The target is a PTS EIIA type-1 domain-containing protein from Erysipelotrichaceae, or possibly one domain of it.

Target sequence: MGLFKKKQVFCAPCSGSIIPLCEVSDVVFASETLGPGFAIIPSIGELYAPKNGVISAIFPTKHAVGMTFEDGSEVLFHIGIDTVNLQGEGFSTFVNSGDKVKQGSKLVDFDLPFLESKSIDSTVMVVFTKHKEVSIEPKTVQANEVLDITCE

Starting minibinder sequence: MIERYRRRAQEIARRRGFSGNLNFLEPFVGKLVMMAVSRGLVALPEEEVEREIEEYLRRLEEARRRQ

Co-folded model of the target and the binder:
């Protein structure tokens, strides 16, 4: 799948405040070395599928999930900074690799009070691994709200 | 498969002089898994994995110089 530019029908995968990826405190994400995208400072610890698609990866530590959508686009969701170190504590998954899911299917519960008690940055990164650029307006959203997003 | 890619990425990163906390490799390992799955492969060819890791590390080195 090559890089392309088009508007996407994409729902908010998490309730919270959308911020530019460059504002994330981890240079790996902020530099867009993994791909373009955006981040959400979460208000509710629930991650939902933003479109119909297939679960292509779930980390054993449950802090990261990859999806492939019907149009061939791919997204990596990464919940929090350095959260691989939690070894799954505070995370529960509702899907398995290979599952077909519909928009609005719950993917992961993450325990915000627990993360906050450990002083862990809970920002959710949404990285588009097959695109060169993603444009979205910063705003506060509720999970499953339709987003105005342009990917290229 | 994640563990295999993680171990290879760590080896290459150490050869390039990265040290200390290597957590920055974890999201990239995820990207490698997604690449394999999207192509219908059980695993990416070893030489491609090495190329992808080297490119990632090169880009990260460049990004750090700008910091």
């Amino acid at each position: 799948m090559g890089l392309f530019k088009k508007k996407q029908v994409f729902c908010a995968p998490c309730s919270g405040s959308i911020i530019p990826l460059c504002e994330v405190s981890d240079v790996v994400f902020a530099s867009e070395t993994l791909g373009p995208g955006f981040a959400i400072i979460p208000s509710i610890g629930e991650l939902y599928a933003p479109k119909n698609g297939v679960i292509s990866a779930i980390f054993p530590t449950k802090h990261a999930v990859g999806m492939t959508f019907e149009d061939g686009s791919e997204v990596l969701f990464h919940i929090g900074i350095d959260t691989v170190n939690l070894q799954g504590e505070g995370f529960s998954t509702f899907v398995n690799s290979g599952d077909k899911v519909k928009q609005g299917s719950k993917l992961v519960d993450f325990d915000l009070p627990f993360l906050e008690s450990k002083s862990i940055d809970s920002t959710v990164m949404v990285v588009f691994t097959k695109h060169k650029e993603v444009s979205i307006e910063p705003k506060t959203v509720q999970a499953n709200e339709v987003l105005d997003i342009t990917c290229e | 498969m994640i563990e295999r890619y993680r171990r290879r990425a760590q080896e290459i990163a150490r050869r390039r002089g990265f040290s200390g906390n290597l957590n920055f490799l974890e999201p990239f390992v995820g990207k490698l898994v997604m690449m394999a799955v999207s192509r219908g492969l059980v695993a990416l060819p070893e030489e491609e994995v090495e190329r992808e890791i080297e490119e990632y590390l090169r880009r990260l080195e460049e990004a750090r110089r700008r910091q």

Every structure here is a computed model, and every binding outcome is a prediction from such models rather than a measurement.

Problem: The starting design is the first reference, the best binder so far. Its Y56, in helix 3, lies against target T33 and L34. Assuming the Y56->F candidate were built, would it be predicted to beat the reference?

Solution: Most likely, yes. F56 keeps both contacts and adds target V28, although binder N23 loses a hydrogen bond to target D82. This largely nonpolar patch probably prefers a ring without a hydroxyl. The candidate becomes the reference.

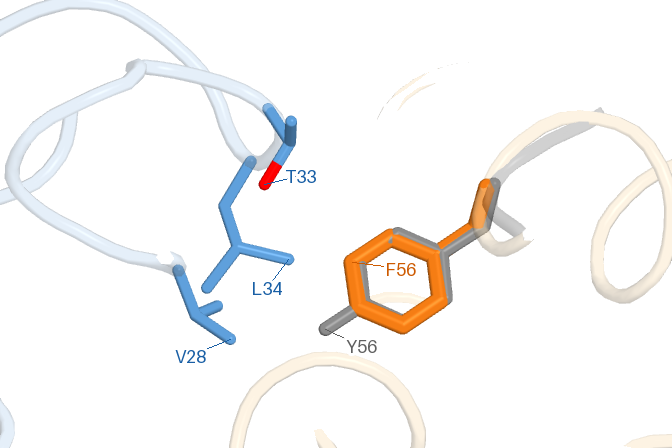
Y56->F, with the old side chain gray, the new one orange, and target V28, T33 and L34 blue. These views use one predicted model apiece and draw its polar contacts as dashes; only those that persist from model to model count as bonds in the text.

Problem: Binder A63, in helix 3, only grazes target V27 and S31. Determine whether predicted binding rises after A63->G.

Solution: No, it falls. G63 makes no lasting target contact, and glycine's flexibility probably loosens the helix.

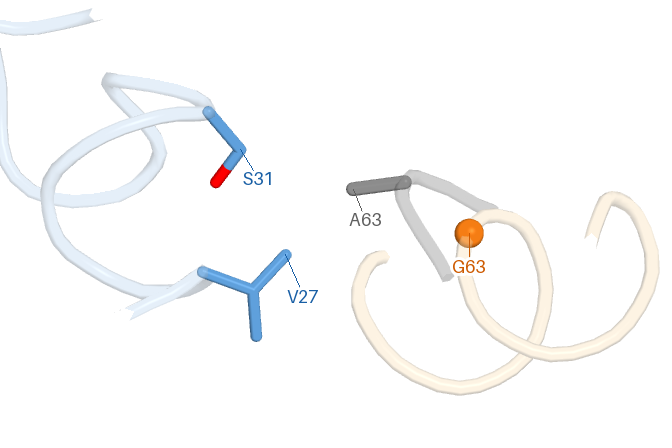
A63->G beside target V27 and S31.

Problem: Binder S38, in helix 2, hydrogen-bonds to target E74. With S38->T, would the modelled binder hold on more firmly?

Solution: No, less firmly. T38 keeps the bond and also presses against E74, so the contacts do not explain the loss. Threonine's branching may suit the helix less well.

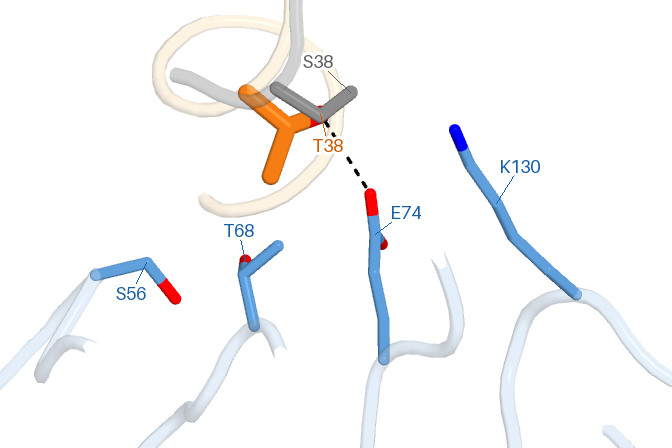
S38->T among target S56, T68, E74 and K130.

Problem: Binder R64, late in helix 3, just brushes target V27. In predicted binding, is R64->W an improvement or a regression?

Solution: A regression. W64 does rest on V27, but one valine may offer too little cover for a large ring replacing a well-solvated charge.

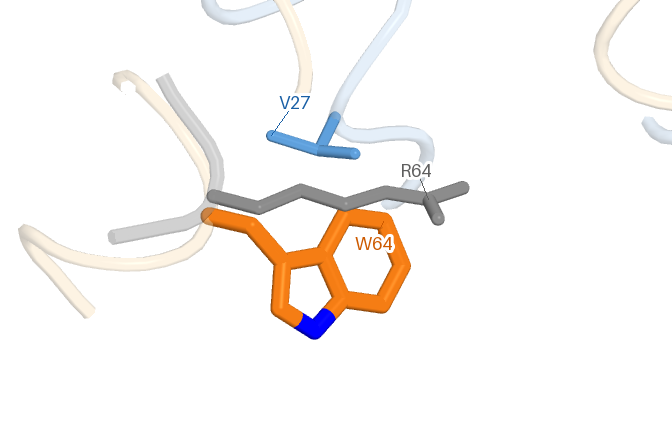
R64->W near target V27.

Problem: Binder N23, in helix 2, touches target V84 and hydrogen-bonds to target N85. If N23->H were made, would you expect a stronger or weaker binder?

Solution: Neither; the prediction is comparable. H23 retains the bond and leans on N85 instead of V84, apparently an even trade. The reference keeps N23.

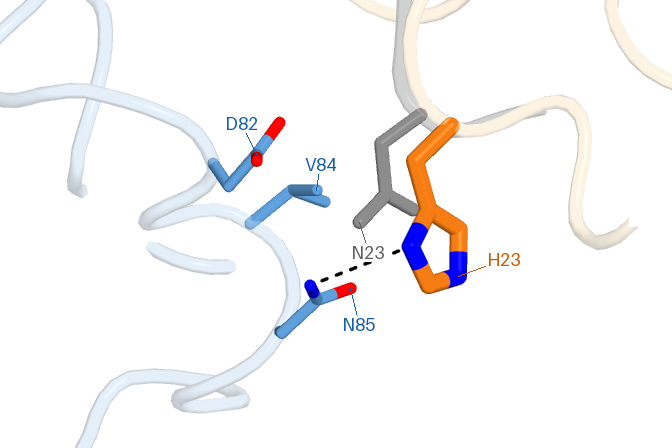
N23->H with target D82, V84 and N85.

Problem: Binder Q10, in helix 1, has no steady contact with the target. Is the Q10->E candidate expected to keep, gain or lose binding?

Solution: It is likely to gain. E10 also stays clear of the target, so contacts give no explanation. A negative charge might stabilize this arginine-rich helix. The reference now carries Y56->F + Q10->E.

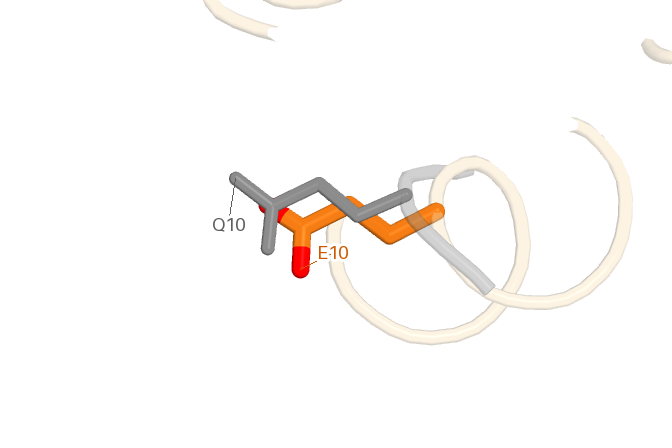
Q10->E, with no target residue close enough to draw.

Problem: Binder F24, in helix 2, rests on target V28. Assuming F24->P were built, would it outdo the reference in predicted binding?

Solution: Probably not; it would fall short. P24 still meets V28, and contacts even appear between binder I2, N23 and M34 and target F59, D82 and T129, respectively. Losing the aromatic bulk or constraining the backbone may outweigh these.

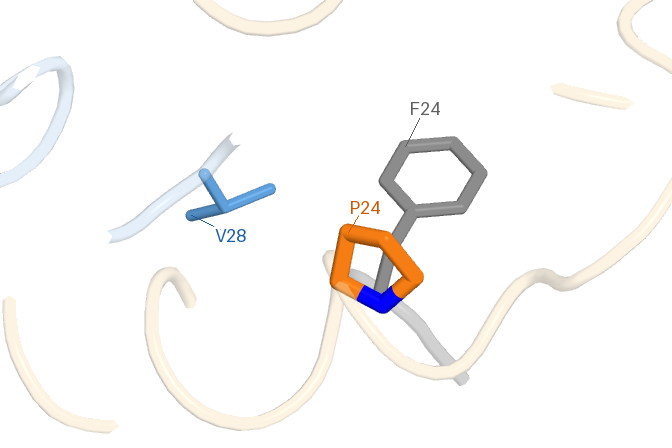
F24->P next to target V28.

Problem: Binder R59, in helix 3, lies on target T33 and hydrogen-bonds to the backbone of target E32 and T33. Determine whether modelled binding rises after R59->Y.

Solution: No, it drops. Y59 still touches T33 but makes neither bond. Arginine's flexible reach and multiple donors probably suit this loop's backbone carbonyls better.

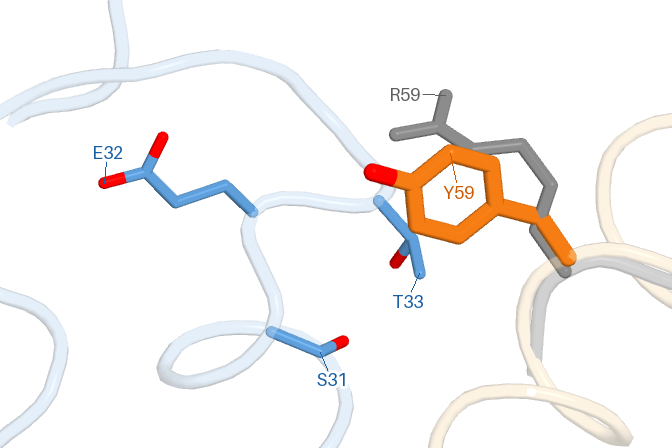
R59->Y along target S31, E32 and T33.

Problem: Binder E26, in helix 2, sits against target F59, H63 and V84 and hydrogen-bonds to target H63 and H78. With E26->K, would the predicted grip be firmer?

Solution: No, far looser. The candidate yields no reliable bound arrangement, so its contacts cannot be read. The histidines probably want a negatively charged acceptor, and lysine is a positively charged donor.

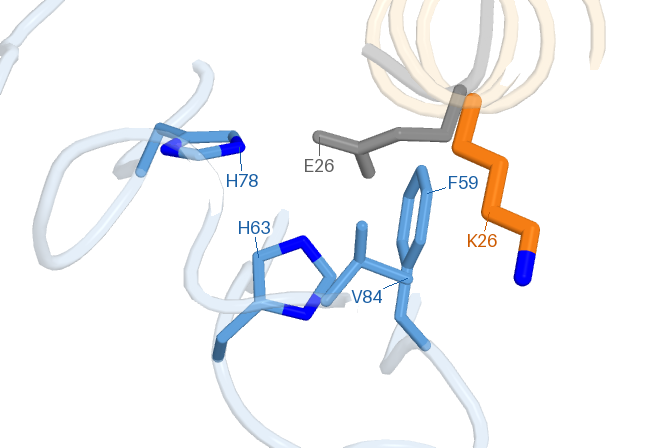
E26->K with target F59, H63, H78 and V84.

Problem: Binder A63 remains in faint contact with target V27 and S31. Does A63->K count as a predicted improvement or regression?

Solution: A regression, even though K63 lies against S31 and hydrogen-bonds to its backbone. An exposed bond may not repay the cost of pinning down a long side chain.

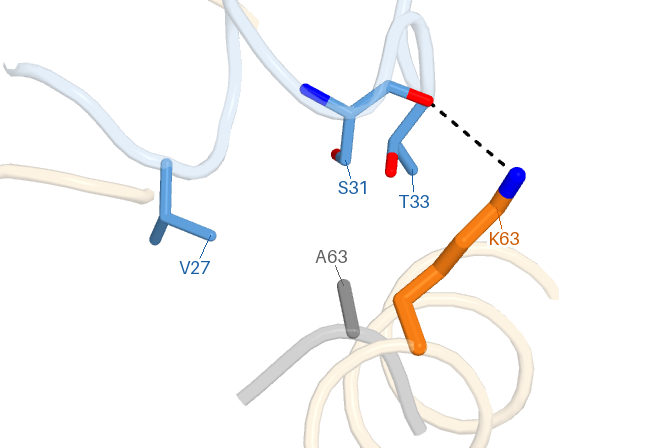
A63->K near target V27, S31 and T33.

Problem: Binder E26 bridges target H63 and H78, alongside target F59 and V84. If E26->N were made, would the predicted binder be stronger or weaker?

Solution: Much weaker. N26 only skims F59 and V84 and bonds to neither histidine. Polarity alone seems insufficient without glutamate's length and charge.

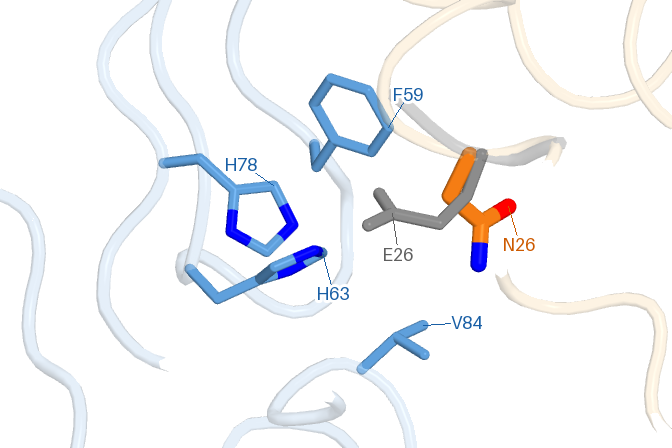
E26->N with target F59, H63, H78 and V84.

Problem: Binder P27, in helix 2, nestles against target F29 and L34. Should we expect P27->V to keep, gain or lose binding?

Solution: It is likely to lose. The valine keeps both contacts and adds target H78, so lost contact is not the cause. Proline's compact ring may fit better or help set the helix's shape.

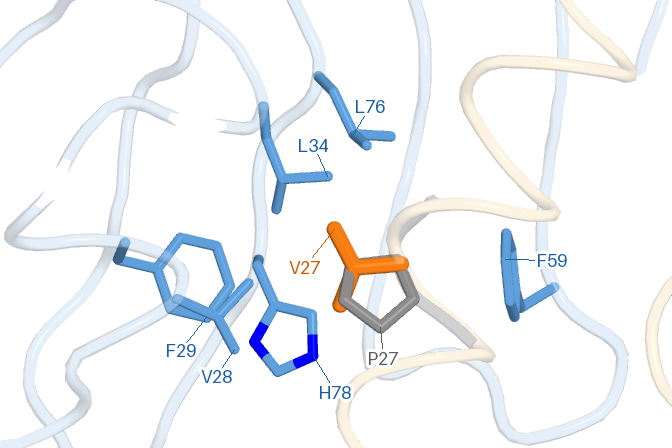
P27->V among target V28, F29, L34, F59, L76 and H78.

Problem: Binder L60, in helix 3, touches target V28. Assuming L60->F were built, would it be predicted to surpass the reference?

Solution: Probably not; they would be even. F60 covers target V27 as well as V28, while binder I2 gains contact with target F59 and binder E26 settles against target H78. Either hydrophobic side chain appears adequate here, and L60 stays.

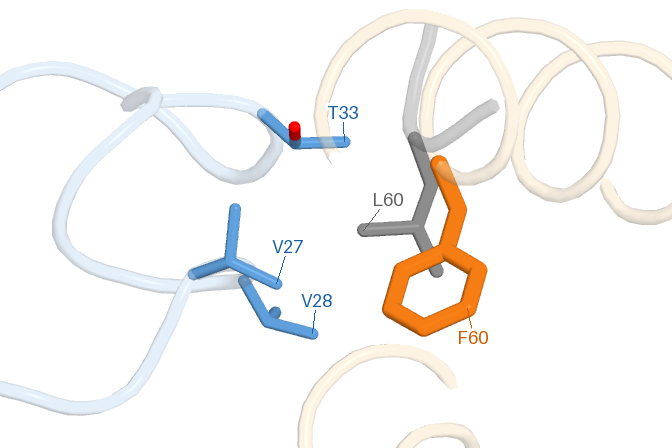
L60->F beside target V27, V28 and T33.

Problem: Binder E26 pairs its carboxylate with target H63 and H78 and also contacts target F59 and V84. Determine whether computed binding rises after E26->A.

Solution: No, it falls steeply. A26 retains only V84. Alanine is small and comfortable in a helix, so together with the lysine and asparagine results this points to the carboxylate's hold on the histidines as what matters.

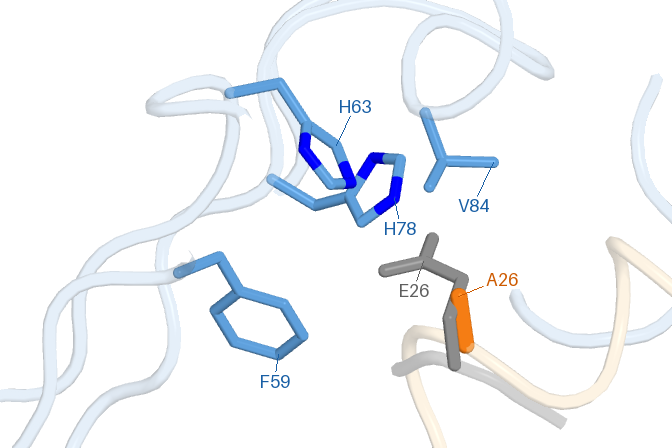
E26->A with target F59, H63, H78 and V84.

Problem: Binder A63 sits at the fringe of target V27 and S31. With A63->M, would the modelled binder cling more firmly?

Solution: No, less firmly. M63 reaches S31, and binder I2 and E26 gain packing on target F59 and H78, but binder F56 leaves target L34 and binder L60 leaves target V28. With glycine and lysine also behind, this position seems to favor a small, helix-supporting residue.

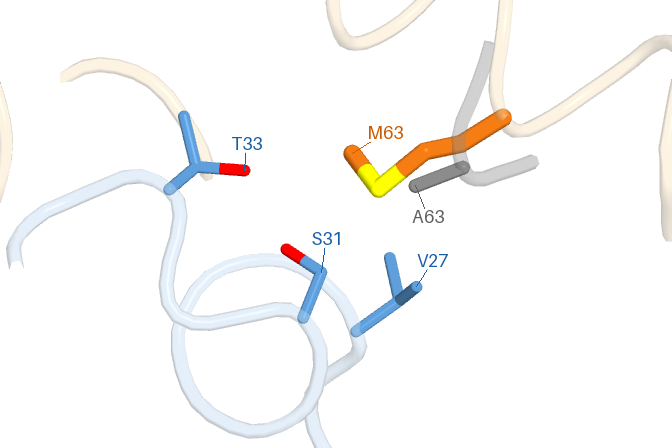
A63->M near target V27, S31 and T33.

Problem: Binder M34, in helix 2, lies across target strand residues G66, E74 and L76. In predicted binding, is M34->H an improvement or a regression?

Solution: A large regression. H34 hydrogen-bonds to target S56 and the backbone of target M67 and V75, and touches target G66, M67, E74 and T129, but loses L76. Those bonds probably cannot pay for burying a rigid polar ring where a pliable, nonpolar chain fits.

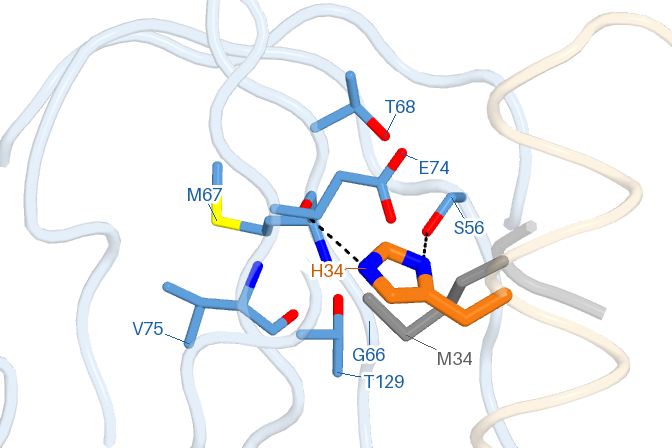
M34->H among target S56, G66, M67, E74, V75 and T129.

Problem: Binder I2, at the start of helix 1, scarcely reaches target P60. If I2->F were made, would you predict a stronger or weaker binder?

Solution: Much stronger. F2 spreads over target A57, I58, F59 and P60, although binder P27 loses contact with target L34. The broad ring likely covers a hydrophobic stretch that isoleucine leaves mostly exposed. The substitution joins the reference.

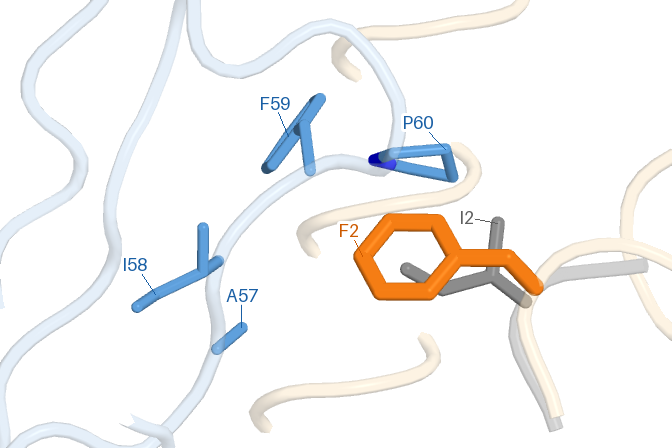
I2->F with target A57, I58, F59 and P60.

Problem: Binder P27 now rests on target F29 and H78. Is the P27->I candidate expected to keep, gain or lose binding?

Solution: It is likely to lose a great deal. I27 keeps both contacts and adds target L34, but binder E26 no longer packs against target H63, nor binder K31 against L34. As with valine, a branched side chain seems to fit less well than proline, here perhaps displacing its neighbors.

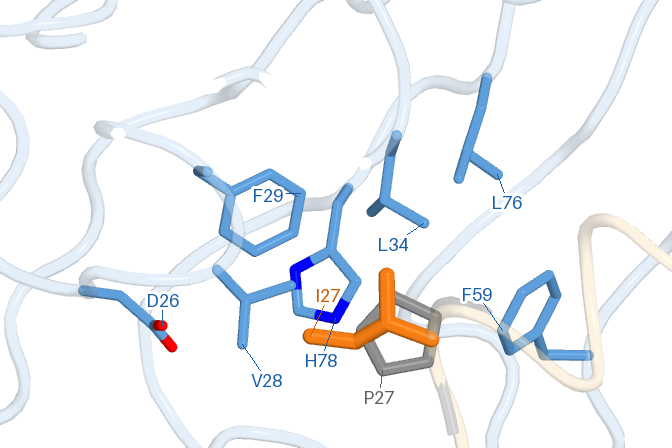
P27->I among target V28, F29, L34, F59, L76 and H78.

The best design overall carries Y56->F + Q10->E + I2->F. It is predicted to bind far better than the starting design, and its interface is modelled with confidence.

Final sequence: MFERYRRRAEEIARRRGFSGNLNFLEPFVGKLVMMAVSRGLVALPEEEVEREIEEFLRRLEEARRRQ

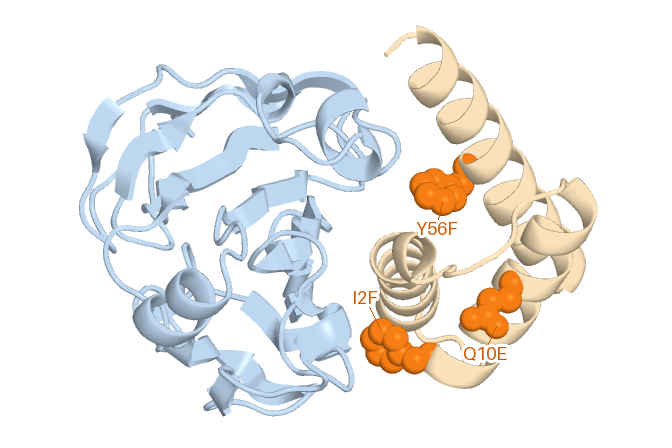
The whole final complex, with the target pale blue, the binder pale orange and side chains that differ from the start as orange spheres.

For this target, the predictions favor a glutamate at binder position 26, bonded to target H63 and H78 and surrounded by well-fitted nonpolar groups. These are the binder's compact P27 against target F29 and H78, its flexible M34 over target G66 and L76, its aromatic F2 on target A57 through P60, and its F56 on target V28, T33 and L34. Binder position 24 prefers phenylalanine to proline, while position 60 accepts leucine or phenylalanine.

Among the binder's other polar residues, the models favor S38 facing target E74, R59 at the target's T33 loop, and E10 away from the interface. Asparagine or histidine at binder position 23 can bond to target N85. Binder K31 bonds to the backbone of target L34, though no candidate tests it.

The predictions argue most strongly against removing the binder's carboxylate at 26, placing histidine at 34 or putting isoleucine at 27. They also discourage valine at 27, glycine or long side chains at 63, and tryptophan at 64. Added contacts alone are a poor guide: they appear to help when the side chain suits the surface and leaves the central interactions intact.